The target is an HNH endonuclease family protein from Gammaproteobacteria.

Target sequence: MEHIFPQTPDDPYWCERFGHLNEQERRYLTHSLGNLLPLSRSKNSALQNDSFPQKVNNGTGVGYYNGSVSENEVAQNTDWTPNKILERGLELLRFMEHRWNIPLGDSEFKIRLLHADKFELKSN

Starting nanobody, numbered sequentially along the chain: EVQLVESGGGLVQPGGSLRLSCAASGFFFVLYKMAWFRQAPGKEREFVAESAYDETPKYGASVVGRFTMSRDDSKNTVYLQMNSLRAEDTAVYYCAARRVVSSSSEYSYWGQGTLVTVSS

Predicted complex (target, then binder):
């Protein structure tokens, strides 16, 4: 399982976008549904903790841009931010609700199901 | 600091159209329900529309069928497309936000407003 915002976010790209969050918030986002992407073990190893643009296309033909449907959908984003992670988590829940006709409730229920209701207001 | 900044207001003739925008910052946009309210001189503030992420918007009875609210979560922006405008739509239009998960139904954040005038 790929962590798009990586568990070890050494690249300045990640600091610029997630550095205003505390450690608990970053840890939550790293493991959030919206940040997880199924990859082959070899592709996951190749992309490691790279910036999001490099994960999309590392310049050698490896990346999300030429992978599965899920990888290609993620690759449509030009940037990867805390808001994108939360947005994708909600989108995935809505997809599951529609795909399997399972009532997951309104946006309040989905936000609680993702445990995203614990986020306080954060200035960027 | 939370900011909601409306734009797109102006003078328009009856039957015309306008599109309002509200740019938001300072919070995780997808966790907030966004709304449009309006207030005409001497009247109470009136609910116009509201939408949470990926939900069908809800509308006030006076505007349903004529106004369309949308969200662009990638730009932290909501829009109000106002069609078939009438003189009674003349008001200051306000953007508002509240957390979807909250103990209160009251909107916590408000913009400065943008004036829409519908007149010949």

All structures and binding effects here are computed, not measured, and may be mistaken.

Round 1 makes Glu55Asp in the binder's CDR2, and it is predicted to stabilize the complex. Both side chains rest against target Ser107, hydrogen bond to its side chain and backbone, and lie near the like charge of target Asp106. Elsewhere, binder Arg99 loses a hydrogen bond to the backbone of target Asp117. The contacts do not explain the gain, though the shorter aspartate may give up less flexibility to make the same bonds. Asp55 is carried forward.

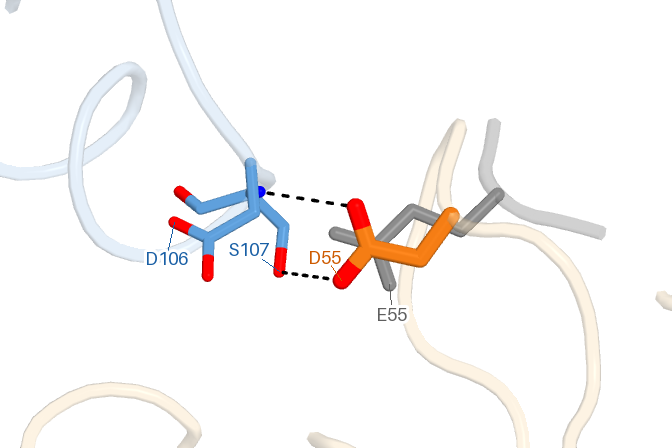
Glu55Asp beside target Asp106 and Ser107, with the old side chain gray, the new one orange and target residues blue. Each close-up shows one of several predicted models, with close polar atoms joined by dashes; a bond that most other predictions lack is treated as absent in the text.

Round 2 pairs Ala52Gln/Val101Trp, in CDR2 and CDR3, for a predicted loss. Binder Ala52 only grazes target Ser107, whereas Val101 nestles against target Glu108, Ile111, Arg112 and Asp117. The variant cannot be placed reliably, so its contacts are unknown. Both replacements are larger and either might crowd the interface. Neither is kept.

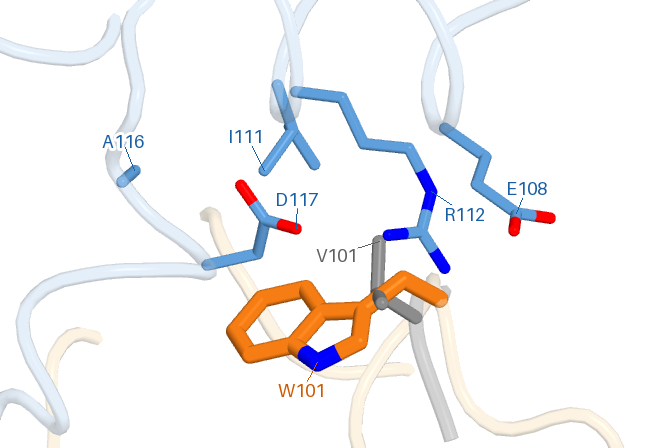
Val101Trp with target Glu108, Ile111, Arg112, Ala116 and Asp117.

Round 3 tries Val30Pro/Glu106Asp, which is predicted to be harmless but no help. In CDR1, Val30 lies against target Leu86, Glu87 and Leu90, while proline only brushes target Leu90 and Ile111. Binder position 106, in CDR3, makes no lasting contact with either side chain. The best design so far still carries only Glu55Asp.

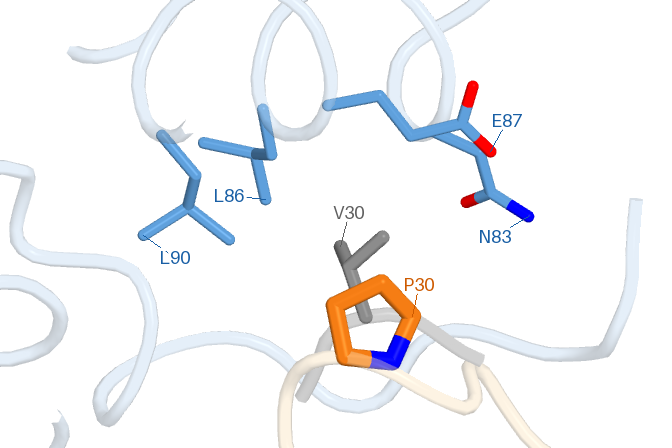
Val30Pro with target Asn83, Leu86, Glu87 and Leu90.

Round 4 makes Val30Pro alone, and predicted binding is again about unchanged. As in the previous round, proline makes little contact and other binder residues shift. Phe28 trades target Pro82, Lys122 and Ser123 for Glu87, Leu31 reaches target Ala116, and Arg99 recovers its bond to target Asp117. These gains and losses may cancel, and the matching results suggest that Glu106Asp matters little. The proline is not adopted.

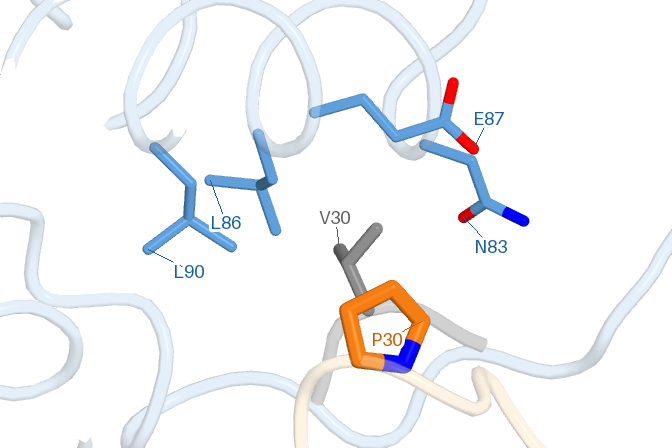
Val30Pro alone, beside target Asn83, Leu86, Glu87 and Leu90.

Round 5 introduces Met34Arg/Val101Leu and is predicted to destabilize the complex. Binder position 34, in CDR1, has no steady contact before or after. Leu101 keeps target Glu108, Arg112 and Asp117 but loses the hydrophobic Ile111, and binder Val100 slips off target Ser107. New contacts from binder Phe29 to target Asn83 and from Arg99 to the backbone of target Phe119 apparently do not compensate. Leucine may fit less well than valine, or arginine may disturb the nanobody's fold. Both are dropped.

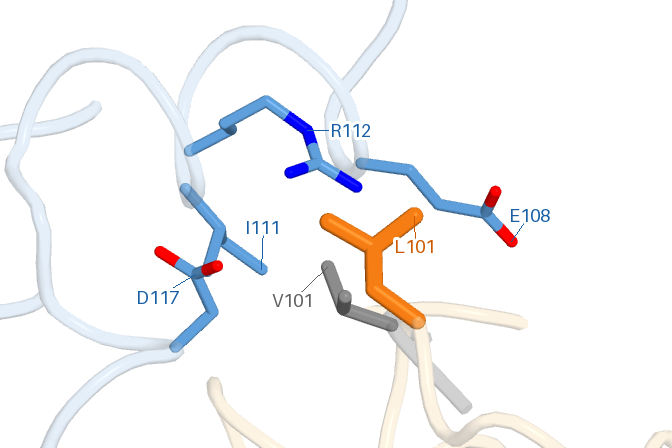
Val101Leu with target Glu108, Ile111, Arg112 and Asp117.

Round 6, Asp55Glu/Val101Leu, gives a design less likely to bind, by the model. There is no dependable structure to inspect. Undoing the first round's gain could account for the result, so leucine cannot be blamed alone, although it now appears in two predicted losses. Binder Asp55 and Val101 stay.

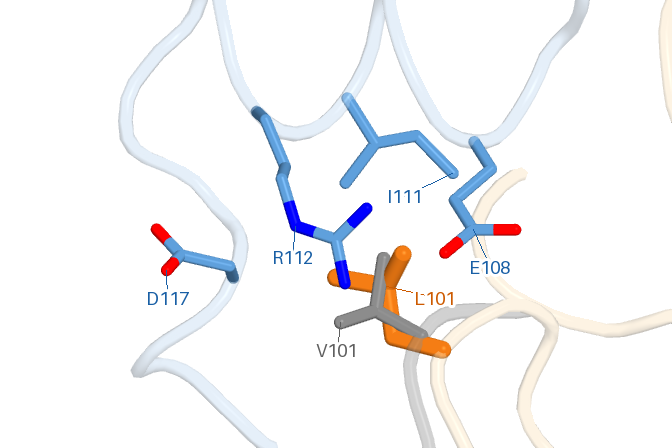
Val101Leu among target Glu108, Ile111, Arg112 and Asp117.

Round 7 brings Gly26Asp/Asp54Ile, a predicted gain. In CDR1, Gly26 hardly meets target Ser123, whereas Asp26 hydrogen bonds to it through its own backbone. In CDR2, Asp54 forms a salt bridge with target Arg94, which isoleucine gives up to lie across target Leu90, Arg94 and Ser107. Binder Tyr53 also gains contact with target Glu87 and a hydrogen bond to Glu91, and the backbone of binder Phe29 bonds to target Asn83. Covering a leucine and the hydrocarbon stem of an arginine may be worth more than an exposed salt bridge, but the two mutations are not tested separately. Both are carried forward.

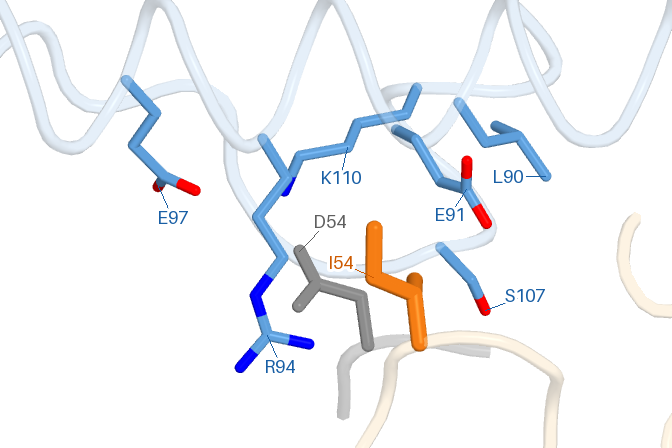
Asp54Ile with target Leu90, Glu91, Arg94, Glu97, Ser107 and Lys110.

Round 8 tests Phe27Thr/Val100Tyr, and the predicted loss is large. In CDR1, Phe27 bonds through its backbone to target Ser123, whereas threonine bonds to target His20 and Asn83 and touches Pro82. Binder Phe28 moves from target Lys122 and Ser123 to Leu21 and Leu29, and binder Leu31 trades target Leu121 for Ala116. In CDR3, Tyr100 keeps valine's contacts with target Glu108 and Ile111 and adds Ser107. New contacts are thus no guarantee of improvement. Releasing the target's C-terminal loop may be costly, or tyrosine may be too bulky. The pair is discarded.

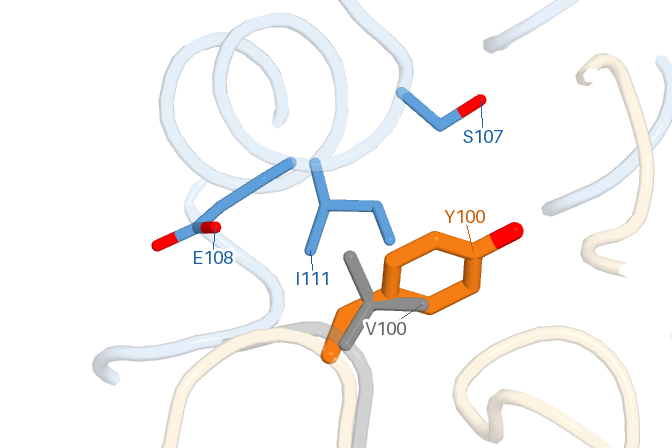
Val100Tyr with target Ser107, Glu108 and Ile111.

Round 9 combines Phe28Arg/Val30Pro in CDR1 and is predicted to be helpful. Phe28 lies against target Pro82, Leu121, Lys122 and Ser123. Arginine lies against Pro82, Leu86 and Leu121, and adds hydrogen bonds to target His20, Asn83 and the backbone of Leu121. Its long stem and polar tip seem to suit this mixed surface. Pro30 now retains valine's contacts with target Asn83, Leu86 and Glu87. Proline has no amide hydrogen to donate, and the backbone bonds from binder positions 29 and 30 to Asn83 disappear, as does Leu31's contact with target Leu121. Proline's earlier neutrality points toward arginine as the source of the gain, although its surroundings have since changed. Both join the best design so far.

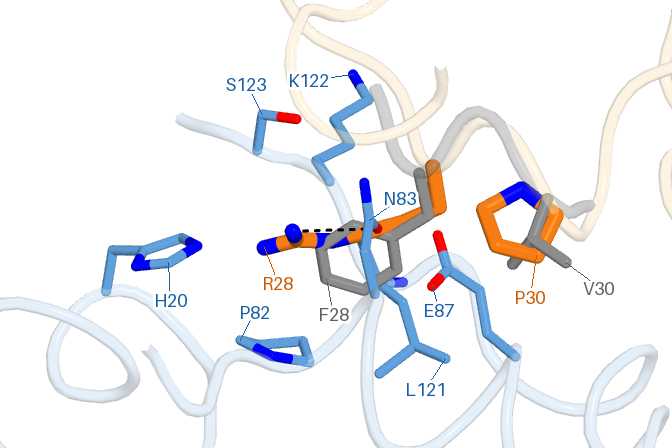
Phe28Arg/Val30Pro with target His20, Pro82, Asn83, Glu87, Leu121, Lys122 and Ser123.

Round 10 makes Leu31Ile/Asp55Tyr, which is predicted to destabilize the complex severely. Leu31, in CDR1, bridges target Leu86 and Ile111, while Asp55 hydrogen bonds to target Ser107. The variant settles into no trustworthy arrangement. A large ring probably cannot reproduce aspartate's short-range bonds, and isoleucine's branch near the backbone could spoil the hydrophobic fit. Neither is retained.

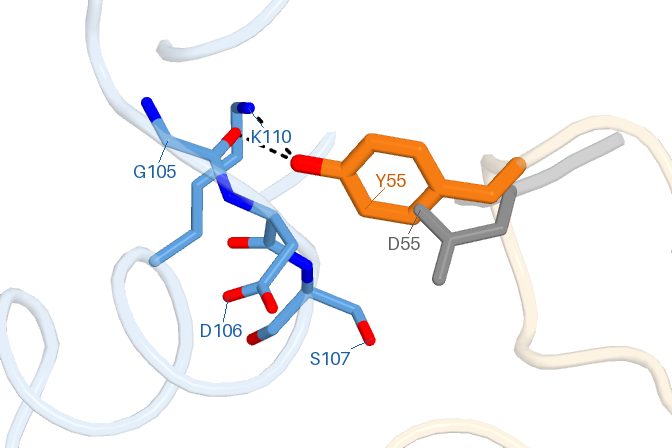
Asp55Tyr with target Gly105, Asp106, Ser107 and Lys110.

In round 11, Ile54Lys/Asp55His makes the nanobody far less likely to bind, by the model. Ile54 covers target Leu90, Glu91, Arg94 and Ser107, right beside the hydrogen bonds of binder Asp55. Where the new side chains would sit is uncertain, but lysine could bring a positive charge near Arg94, and histidine may not preserve the bonds to Ser107. The best design so far stands.

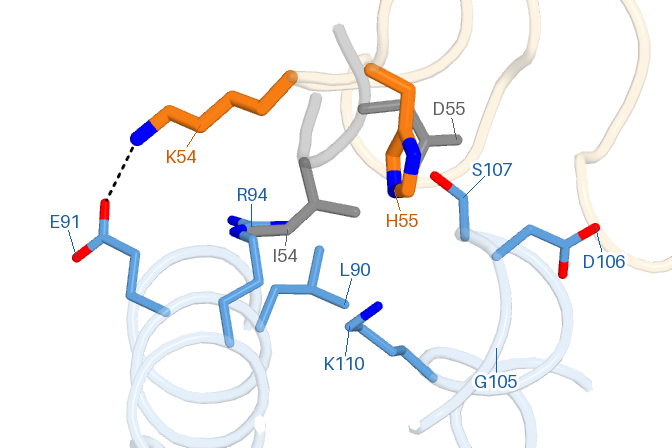
Ile54Lys/Asp55His with target Leu90, Glu91, Arg94, Gly105, Asp106, Ser107 and Lys110.

Round 12 changes the same positions with Ile54Glu/Asp55Gln, for another large predicted loss. Glutamate could in principle pair with target Arg94, yet no convincing complex emerges. Charges of both signs at binder position 54 have now fared poorly, which fits a preference for a hydrophobic side chain, although both variants also remove Asp55. These mutations are set aside.

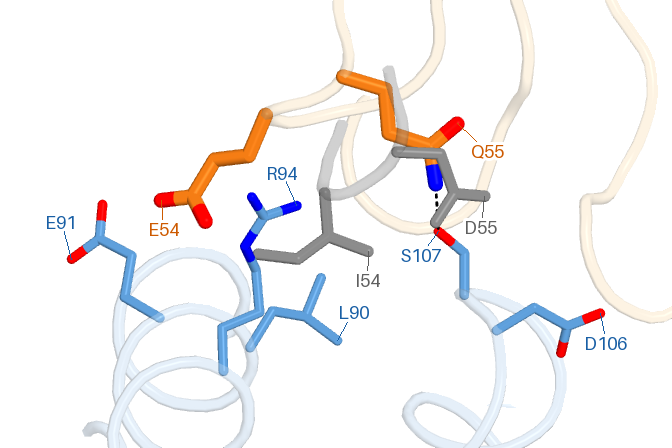
Ile54Glu/Asp55Gln with target Leu90, Glu91, Arg94, Asp106 and Ser107.

Round 13 applies Asp26Gly/Ser103Arg and is predicted to stabilize the complex. By now binder Asp26 only skims target Ser123 and Asn124, and the restored glycine just skims Ser123. Position 103, in CDR3, has no persistent contact as serine or arginine, and Ile54 loses a backbone hydrogen bond to target Arg94. These contacts do not account for the improvement. Both mutations make the binder more positive, which might suit the site's many acidic residues from a distance. Both are kept.

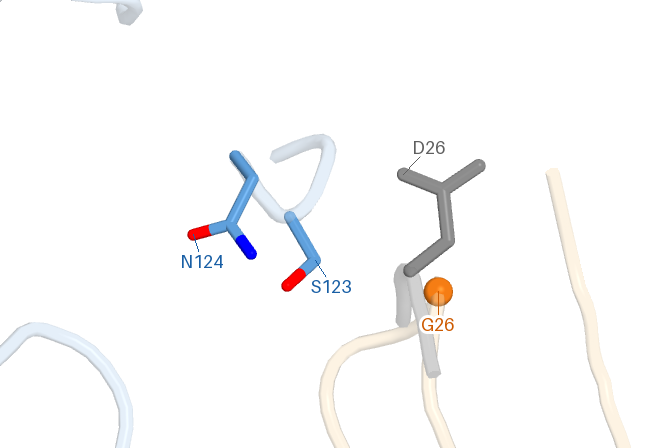
Asp26Gly with target Ser123 and Asn124.

Round 14 restores two starting residues with Arg28Phe/Ile54Asp, which is predicted to be very harmful. Phenylalanine touches target Asn83, Leu86, Glu87 and Leu121 but makes none of arginine's hydrogen bonds, and binder Pro30 loses its hold on the target helix. Asp54 still touches target Arg94 and forms a salt bridge with Lys110, but it leaves Leu90, Glu91 and Ser107 and sits near the like charge of Glu97. The result supports binder Arg28 and Ile54 as a pair without separating their contributions, and both remain.

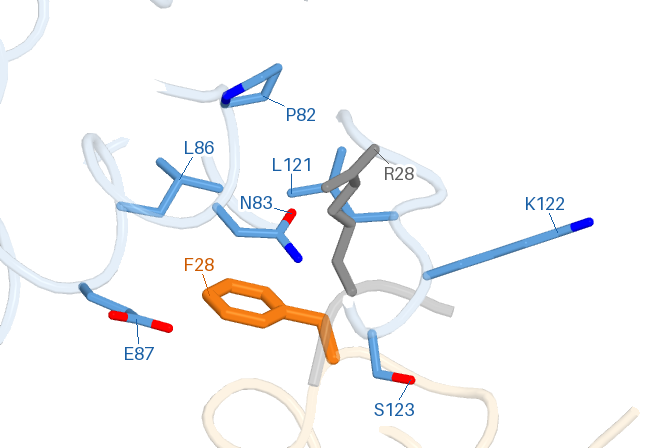
Arg28Phe with target Pro82, Asn83, Leu86, Glu87, Leu121, Lys122 and Ser123.

Round 15 tries Tyr53Asn/Val101Lys, with a steep predicted loss. Tyr53, in CDR2, spreads over target Glu87, Leu90 and Glu91 and hydrogen bonds to Glu91, while Val101 sits against target Ile111 and its charged neighbors. The variant's placement is too uncertain to interpret. Asparagine may be too short to replace the ring, and lysine may be too long or be repelled by target Arg112. Neither is carried forward.

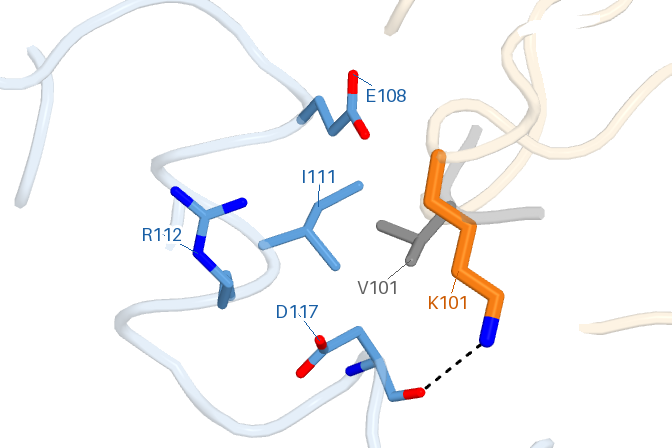
Val101Lys with target Glu108, Ile111, Arg112 and Asp117.

Round 16 makes the single mutation Tyr53Arg, which is predicted to destabilize the complex greatly. Arginine might seem a natural partner for target Glu87 and Glu91, but the model finds no reliable way to seat this variant. The likely lesson is that tyrosine's flat ring over target Leu90, together with its bond to Glu91, matters more than opposite charge. Tyr53 stays.

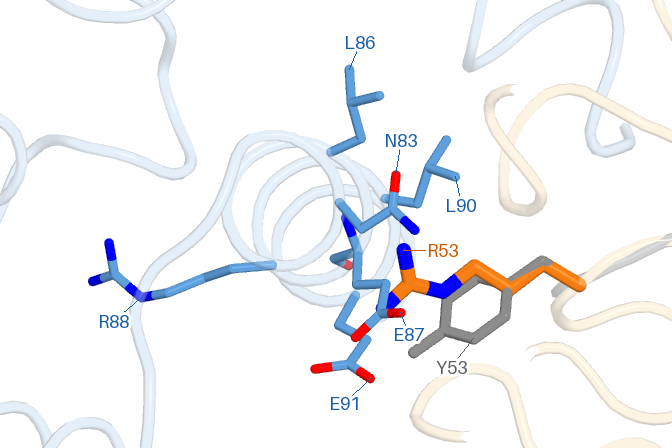
Tyr53Arg, laid onto the earlier design's pose, with target Asn83, Leu86, Glu87, Arg88, Leu90 and Glu91.

The best design overall comes from round 13 and differs from the start by Phe28Arg/Val30Pro/Asp54Ile/Glu55Asp/Ser103Arg. It is far more likely to bind than the starting nanobody, by the model, although confidence in its predicted interface is only moderate.

Final sequence: EVQLVESGGGLVQPGGSLRLSCAASGFRFPLYKMAWFRQAPGKEREFVAESAYIDTPKYGASVVGRFTMSRDDSKNTVYLQMNSLRAEDTAVYYCAARRVVSRSSEYSYWGQGTLVTVSS

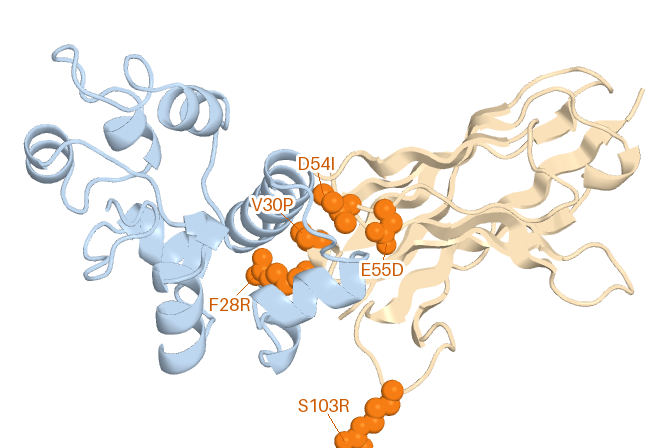
The whole final complex, with the target pale blue, the binder pale orange and the side chains that differ from the start as orange spheres.

The predictions favor a binder that covers the target's helical Leu86, Leu90 and Ile111 and forms hydrogen bonds around them. In CDR1, that means arginine at 28, linking target His20, Asn83 and the C-terminal loop, with proline or valine at 30 and leucine at 31 against target Leu86. In CDR2, they favor tyrosine at 53, hydrophobic isoleucine at 54 over target Leu90 and Arg94, and a short aspartate at 55 to bond with target Ser107. In CDR3, compact valines at 100 and 101 cover target Ile111, while Arg99 bonds to the target's backbone. Extra positive charge outside the contact surface may also help.

The predictions disfavor larger side chains at binder positions 55, 100 and 101, a charge at 54, and loss of the tyrosine at 53, though the evidence at 54, 100 and 101 comes only from paired mutations. Above all, they argue against trading a close hydrophobic fit for a possible salt bridge simply because an opposite charge lies nearby.